The target is the HigA-family addiction module antidote protein of Rubritalea profundi.

Target sequence: MSNTQQNKMKTIPRINPAVQLLKDELKHRIISQTKLAAECSVSKGMISDIVHDRKRISVEMALKLEAFLGIRANIWLEAQLNYEIHQARQCLKSA

Starting antibody Fv (chains H: and L:, each numbered sequentially; target residues take no prefix): VH: QVQLVQSGAEVKKPGASVKVSCKASGYTFTSYFISWVRQAPGQGLEWMGVINSLFSIKYAQKLQGRVTMTTDTSTSTAYMELRSLRSDDTAVYYCARGPDMIMSVWGQGTTVTVSS VL: DIQMTQSPSSLSASVGDRVTITCRASEDVSSFLSWYQQKPGKAPKLLIYAASKLQTGVPSRFSGSGSGTDFTLTISSLQPEDFATYYCQQSYDGSTFGQGTKLEIK

Predicted starting complex, target first:
Amino acid sequence: MSNTQQNKMKTIPRINPAVQLLKDELKHRIISQTKLAAECSVSKGMISDIVHDRKRISVEMALKLEAFLGIRANIWLEAQLNYEIHQARQCLKSA
Amino acid sequence: QVQLVQSGAEVKKPGASVKVSCKASGYTFTSYFISWVRQAPGQGLEWMGVINSLFSIKYAQKLQGRVTMTTDTSTSTAYMELRSLRSDDTAVYYCARGPDMIMSVWGQGTTVTVSS
Amino acid sequence: DIQMTQSPSSLSASVGDRVTITCRASEDVSSFLSWYQQKPGKAPKLLIYAASKLQTGVPSRFSGSGSGTDFTLTISSLQPEDFATYYCQQSYDGSTFGQGTKLEIK
């Protein structure tokens, strides 16, 4: 085992944790969705869709968030991927 | 009004274990990582590891095997347990919150003294 | 592990001086480099993250620059409250702090 150890998933969030992190960081930094859209060179509609969990964060978008907010792209993508896998597994169990 | 409030000072003998708590408030606990950092008297900062309650733990290689980091999301509390204590584990232990390992908010510190 | 080496280990300066502290990584850490200030008996305080981004509430006299392996913290006009120990921190692969730079009043 390297010096990395995965925390076993004991509590699963009700929303995409990457989306929750983005909302919290915008609030803490006092950044509007309009300003985020401008800094990331994307439409306001794109940011709104992400914030309301209607659209996933792409690799390209994760890199834009990294450049503007200083949070590594893999943090956004890993949080989202783990959530998506969990949600998919729950759907398979509840037929 | 993000706050991290740590448990009180501890005095331990060599070979014992210590478990320090870090209670978080003012933010979505599961969205952020908690890092643990220690500082021996008169020395610099030493990163011990990081945990996010949902996804990952990473420990400093030096401490691998002696440290366990956990969380309790129902109480928004992170814990760090260091086992097989030695005198050179005497330090102030800090928890810190950040997106990833950017430590934007720090606890007040917990002094752990290991003496025979 | 990625090693972080700060220079100088200590320095003396007067109020109003421009101060530069450097940090060198043993490996490329991209821009994942933060700077912290610590006063005796207190927890560290984040000043700069992502090499050059100023944390909310930190005075604009603090600035950071660099990428890859070489990074600099600059205080443009030293104030009495700036006498402290400064640490760099890489967060590219795990995390490592530099050994610290103690800034003392001359």
């Amino acid at each position: 085992m390297s010096n990395t150890q995965q925390n076993k998933m004991k509590t699963i969030p009700r929303i995409n944790p990457a989306v929750q992190l983005l909302k919290d960081e915008l609030k803490h930094r006092i950044i509007s969705q309009t300003k985020l859209a401008a800094e990331c060179s994307v439409s306001k509609g794109m940011i709104s869709d992400i914030v309301h969990d209607r659209k996933r964060i792409s690799v390209e978008m994760a890199l834009k968030l990294e450049a503007f907010l200083g949070i590594r792209a893999n943090i956004w993508l890993e949080a989202q991927l783990n959530y998506e896998i969990h949600q998919a597994r729950q759907c398979l169990k509840s037929a | 009004q993000v706050q991290l409030v740590q448990s009180g000072a501890e005095v331990k003998k060599p070979g014992a274990s210590v478990k320090v708590s870090c209670k978080a408030s003012g933010y979505t606990f599961t969205s952020y990582f908690i890092s643990w950092v220690r500082q021996a008297p008169g020395q610099g900062l030493e990163w011990m590891g990081v945990i996010n309650s949902l996804f990952s733990i990473k420990y400093a290689q030096k401490l691998q095997g002696r440290v366990t980091m956990t969380t309790d999301t129902s109480t928004s509390t992170a814990y760090m347990e260091l086992r097989s204590l030695r005198s050179d584990d005497t330090a102030v232990y800090y928890c810190a919150r950040g997106p990833d390992m950017i430590m934007s908010v720090w606890g007040q510190g917990t002094t752990v003294t290991v003496s025979s | 592990d990625i090693q972080m080496t700060q220079s100088p280990s200590s320095l003396s300066a007067s109020v109003g001086d421009r101060v530069t502290i450097t940090c060198r990584a043993s490996e490329d850490v991209s821009s994942f480099l933060s700077w912290y200030q610590q006063k005796p008996g207190k927890a560290p305080k984040l000043l700069i993250y992502a090499a050059s981004k100023l944390q909310t509430g930190v005075p604009s006299r603090f600035s950071g620059s660099g990428s890859g392996t070489d990074f600099t913290l600059t205080i443009s006009s030293l104030q009495p409250e700036d006498f402290a120990t400064y640490y760099c921190q890489q967060s590219y692969d795990g995390s490592t702090f530099g050994q610290g730079t103690k800034l003392e009043i001359k």

All structures and outcomes here are computed rather than measured, so read every effect on binding as a prediction.

The first design changes I to G at position H:102 and F to Q at position L:32, and affinity will probably fall sharply. In the starting design, H:I102 only grazes G70, while the ring of L:F32 rests against E66 and R72. The variant cannot be placed reliably on the target. Removing bulk at either position could be responsible, and the starting design stays the best so far.

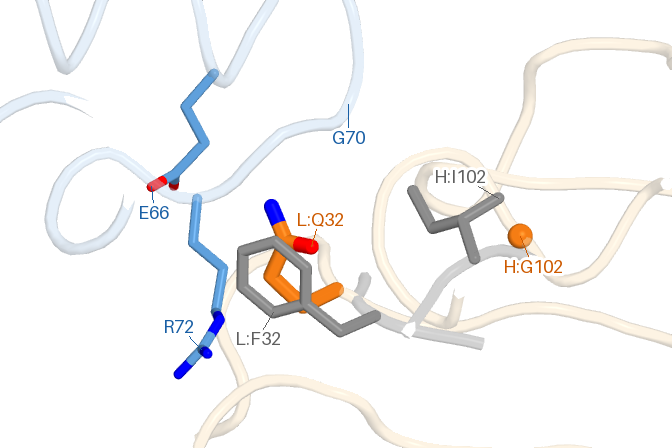
H:I102 to G and L:F32 to Q beside E66, G70 and R72, with old side chains gray, new ones orange and target residues blue. Only one of the repeated predictions is pictured each time, with dashes for its possible hydrogen bonds; a bond that most other predictions lack is treated as absent in the text.

Changing L to I at position H:54 is likely neutral for binding. Leucine lies against M9, P13 and P17. Isoleucine keeps only P17 of these but adds a backbone hydrogen bond to N82. The exchange appears to be even, and leucine stays.

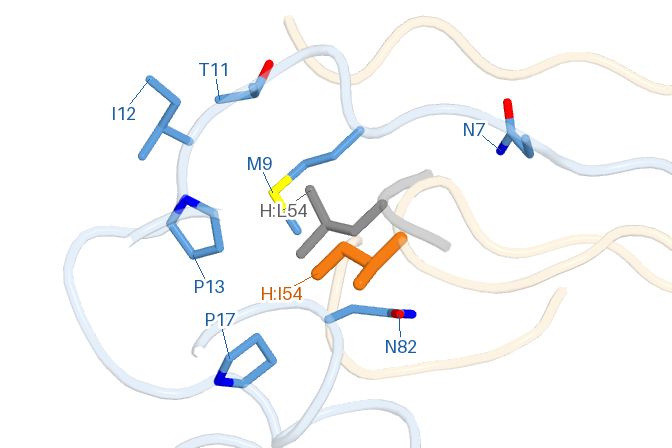
H:L54 to I, with M9, P13, P17 and N82.

If you change Y to L at position L:92, predicted binding stays put. Both residues hydrogen-bond to R72 through their backbone, which probably explains why the ring is dispensable. Elsewhere, H:P99 gains contact with E25, while H:F55 loses N82 and L:K53 loses its bond to A67. The change is not kept.

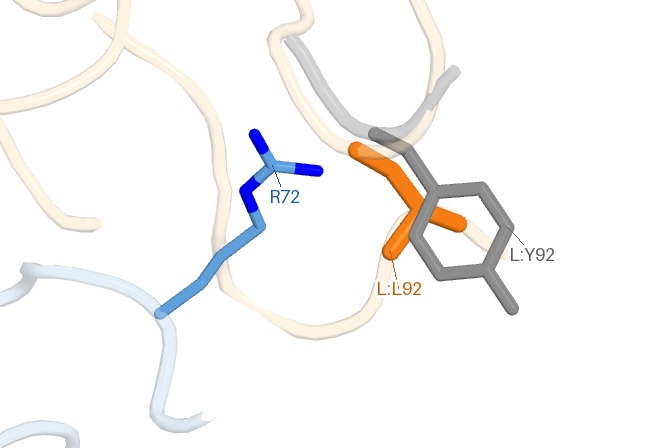
L:Y92 to L next to R72.

With N to Q at position H:52, affinity will probably hold steady. The asparagine makes a backbone hydrogen bond to N7, whereas the longer glutamine just brushes A79. H:T73 also loses its bond to T11, perhaps offset by new contacts from H:S31 to D24 and H:P99 to E25. Asparagine is retained.

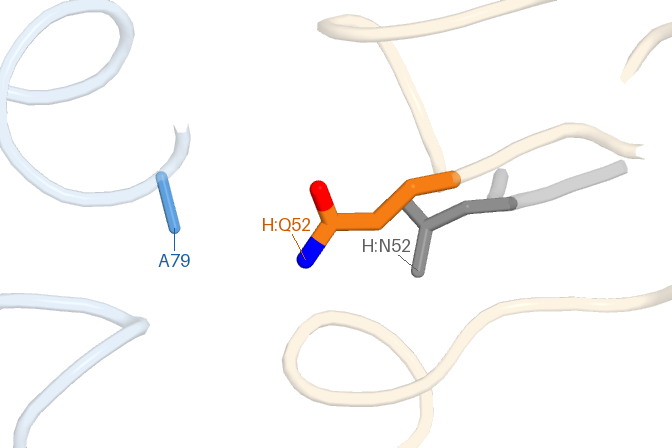
H:N52 to Q near A79.

The pairing of Y to D at position H:59 with D to T at position H:100 is likely very detrimental to binding. H:Y59 bonds backbone to backbone with N3, and H:D100 forms a salt bridge with R72 while lying against I75. No dependable bound arrangement emerges for the variant. Threonine has no charge to offer R72, a plausible cause, though the other change may contribute. Both are discarded.

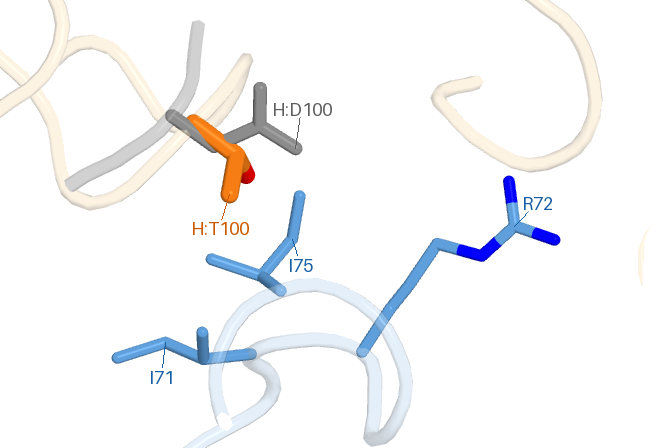
H:D100 to T, with I71, R72 and I75.

If you change F to Y at position L:32 and Y to Q at position L:49, predicted binding goes up. Tyrosine keeps the contact that phenylalanine made with R72, and its hydroxyl allows a hydrogen bond to E66. At framework position L:49, the old tyrosine leaned on and bonded to R29; glutamine instead bonds to the backbone of L69 and G70. Amides are well suited to such exposed backbone. H:T28 also adds hydrogen bonds to Q20 and D24, and H:V2 meets H28. Neither change can take sole credit, and together they become the best design so far.

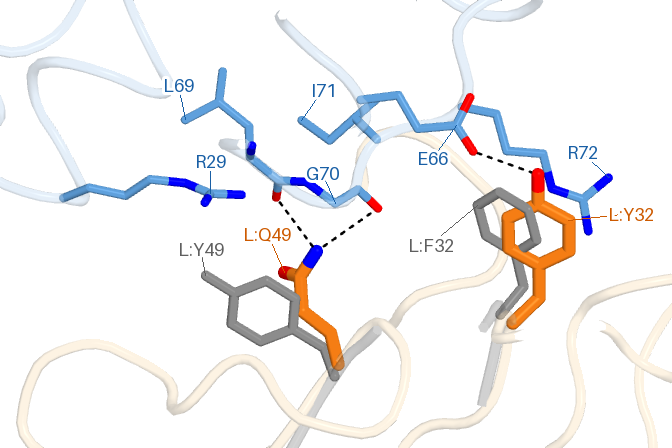
L:F32 to Y and L:Y49 to Q, with R29, E66, L69, G70 and R72.

Given T to Q at position L:56, affinity will probably be unchanged. Threonine skims H28 and R29, and glutamine skims R29 and I30. The extra length seems to find no firm partner, so threonine stays.

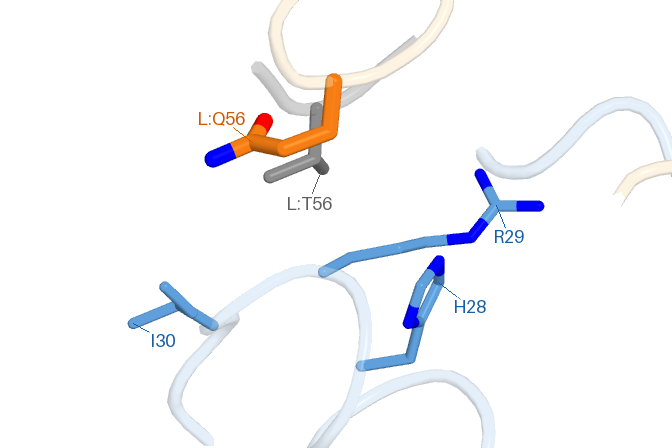
L:T56 to Q near H28, R29 and I30.

Combining L to M at position H:54 with A to Q at position L:50 is likely to weaken binding greatly. Leucine at this stage contacts P13; methionine reaches M9, P13, P17 and N82 and makes a backbone bond to N82. Glutamine presses against G70, which alanine scarcely reached. Meanwhile H:F55 loses N82 and L:K53 loses L69. The larger side chains may crowd their neighbors, but the contacts do not explain so large a drop. The pair is rejected.

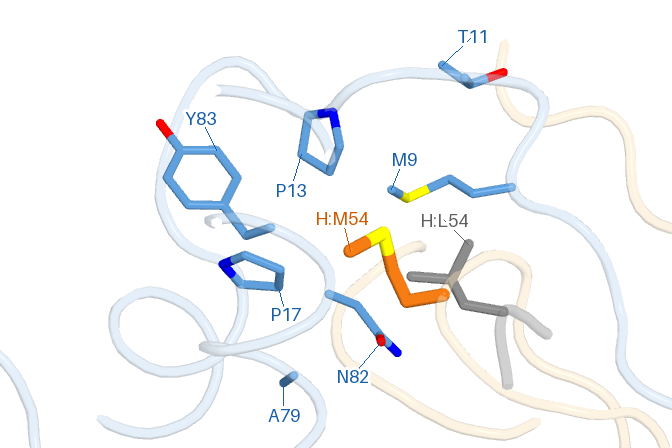
H:L54 to M, with M9, P13, P17 and N82.

If you change S to D at position H:104 and Y to R at position L:32, modeled binding goes up. The serine has no lasting target contact, and the aspartate sits near the similarly charged E25. Arginine gives up the tyrosine's bond to E66 for one to the G70 backbone, and lies against R72 despite their shared positive charge. Its flat guanidinium group may stand in for an aromatic ring. Elsewhere, H:L54 trades P13 for a backbone bond to N82, and H:F55 moves from N82 to I75. These gains may outweigh the expected repulsions, although the two changes cannot be judged separately. Both carry forward.

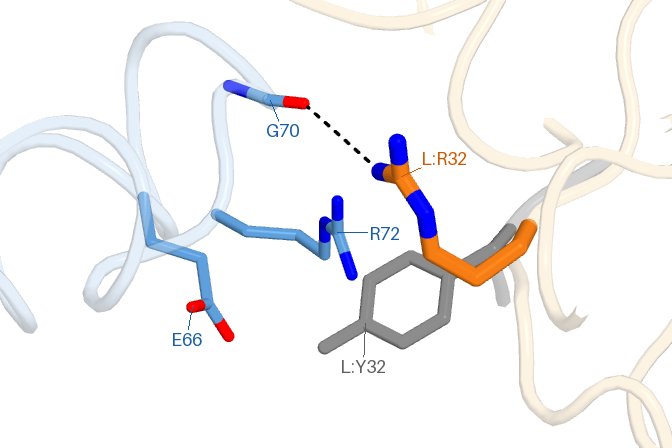
L:Y32 to R, with E66, G70 and R72.

With T to V at position H:30 and K to Y at position L:53, affinity will probably drop steeply. H:T30 has only a glancing contact with T11 and P13, but L:K53 bonds to the A67 backbone and runs along L69 and G70. The variant's position on the target is uncertain. Lysine suits the backbone carbonyls exposed at a helix end, and a rigid ring may fit poorly there, though the valine cannot be excluded as the cause. Neither is kept.

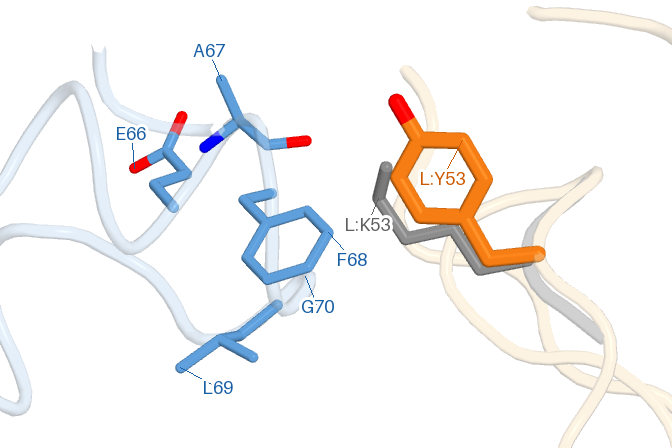
L:K53 to Y, overlaid on the earlier design's pose, with A67, L69 and G70.

Changing I to M at position H:102 is likely beneficial for binding. Methionine, like isoleucine, hardly reaches G70, so the differences lie with its neighbors. H:P99 now meets E25, and H:D100 adds contact with I71 and a hydrogen bond to the R72 backbone, while H:S31 loses Q20. A flexible, unbranched side chain that retains hydrophobic bulk may let CDR-H3 settle more closely. This becomes the best design so far.

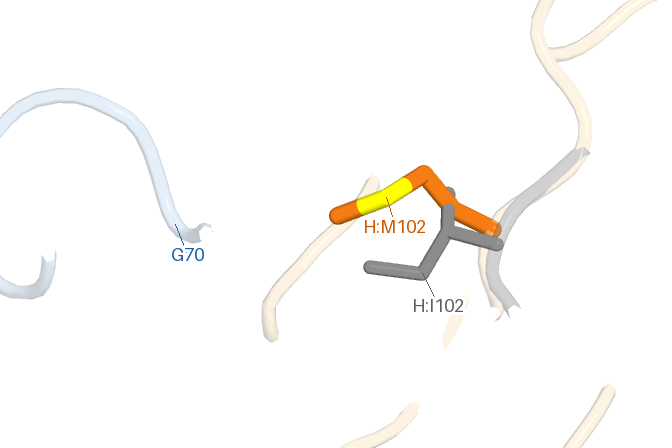
H:I102 to M near G70.

If you change F to L at position H:55 and I to E at position H:57, predicted binding goes down. Phenylalanine covers I75, E78 and A79 along one helix, whereas leucine makes only faint contact with E78 and N82. Neither residue at H:57 engages the target consistently. H:L54 also loses A79, and L:R32 loses its bond to G70. The reduced coverage of the helix is the likelier explanation, and the pair is dropped.

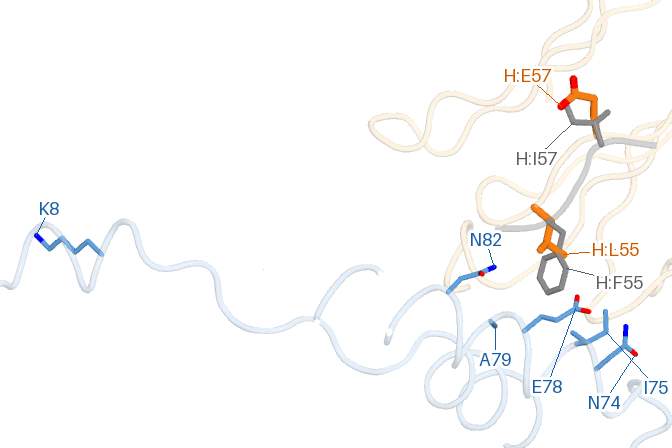
H:F55 to L and H:I57 to E, with I75, E78, A79 and N82.

Given Y to S at position H:32 and S to N at position H:56, affinity will probably decrease greatly. H:Y32 spans L21, D24 and E25 and hydrogen-bonds to E25; the small serine keeps none of this. At H:56, asparagine brushes T4 and N7, where serine had no regular partner. The antibody shifts, and although H:S31 gains a bond to D24, it loses one to P17, and H:L54 loses A79 and N82. This suggests that the tyrosine is an anchor, and both changes are set aside.

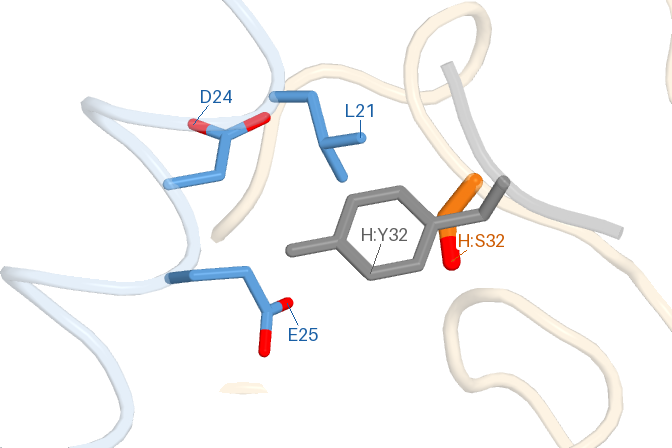
H:Y32 to S, with L21, D24 and E25.

The combination of S to P at position H:56 and D to Q at position H:100 is likely highly detrimental to binding. H:S56 has no steady partner, but H:D100 nestles among I71, R72 and I75, holding R72 by both side chain and backbone. No trustworthy complex is predicted. Glutamine, like threonine earlier, removes the negative charge, though proline could also distort CDR-H2. The best design so far stands.

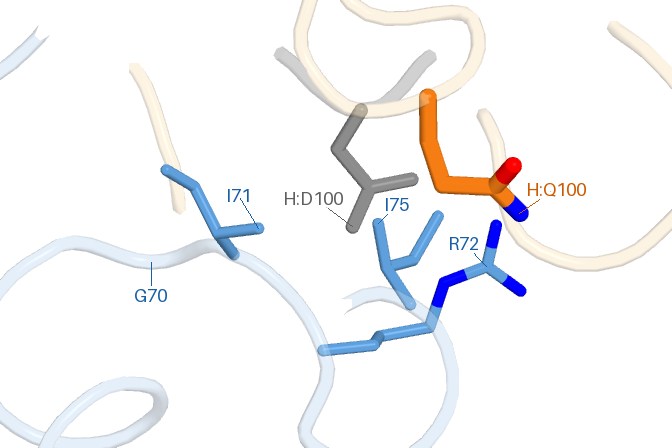
H:D100 to Q, overlaid on the earlier design's pose, with I71, R72 and I75.

If you change F to V at position H:33 and R to D at position L:32, predicted binding goes far down. H:F33 rests on I75, and L:R32 lies against R72 while bonding to G70. The variant finds no well-defined placement. Aspartate might seem a natural partner for R72, but it is short and could be repelled by E66. Valine may also fall short of I75. Both are rejected.

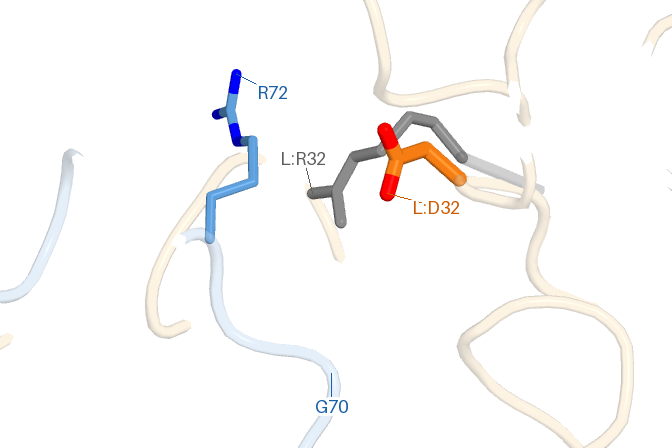
L:R32 to D, overlaid on the earlier design's pose, with G70 and R72.

With L to D at position H:54, affinity will probably decline sharply. Leucine sits against P17 and A79 and makes a backbone bond to N82. With aspartate, the model settles on no convincing complex. Since isoleucine is tolerated, the probable reason is the cost of putting a charge against this nonpolar patch. Leucine remains.

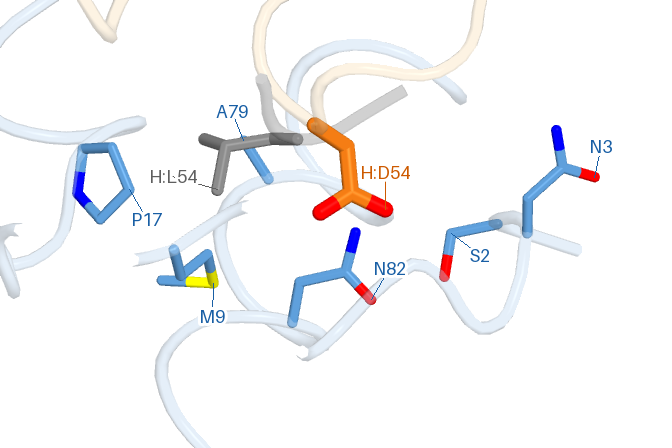
H:L54 to D, overlaid on the earlier design's pose, with P17, A79 and N82.

The best design overall carries H:M102, H:D104, L:R32 and L:Q49. It is predicted to bind far better than the start, with a confidently modeled interface.

Final sequence: VH: QVQLVQSGAEVKKPGASVKVSCKASGYTFTSYFISWVRQAPGQGLEWMGVINSLFSIKYAQKLQGRVTMTTDTSTSTAYMELRSLRSDDTAVYYCARGPDMMMDVWGQGTTVTVSS VL: DIQMTQSPSSLSASVGDRVTITCRASEDVSSRLSWYQQKPGKAPKLLIQAASKLQTGVPSRFSGSGSGTDFTLTISSLQPEDFATYYCQQSYDGSTFGQGTKLEIK

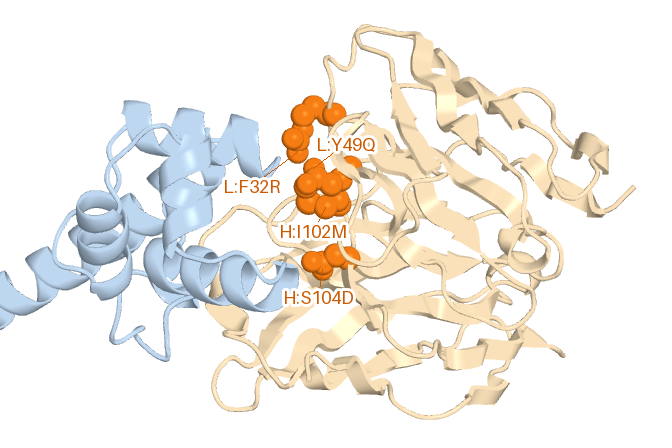
The final complex, with the target pale blue, the binder pale orange and side chains that differ from the start as orange spheres.

Against this target, the predictions favor a binder that grips two helical surfaces and the loop from G70 to R72. On the L21, D24 and E25 surface, they favor a hydrogen-bonding aromatic at H:32, supported by the hydroxyls of H:T28 and H:S31 and a salt bridge from H:R97 to E25. Around P17, I75 and A79, they favor a branched hydrophobic residue at H:54 and aromatic rings at H:33 and H:55.

At R72, the predictions favor aspartate at H:100, with methionine nearby at H:102 and a large, flat-ended side chain such as arginine or tyrosine at L:32. The backbone from A67 to G70 suits flexible hydrogen-bond donors such as L:Q49 and L:K53. Positions H:52, L:56 and L:92 tolerate the changes tried without gain.

The clearest thing to avoid is aspartate at H:54. Designs that shrink the aromatic anchors, neutralize H:100, replace L:K53 or enlarge L:A50 alongside methionine at H:54 also fare poorly in the predictions, though that evidence comes from paired changes.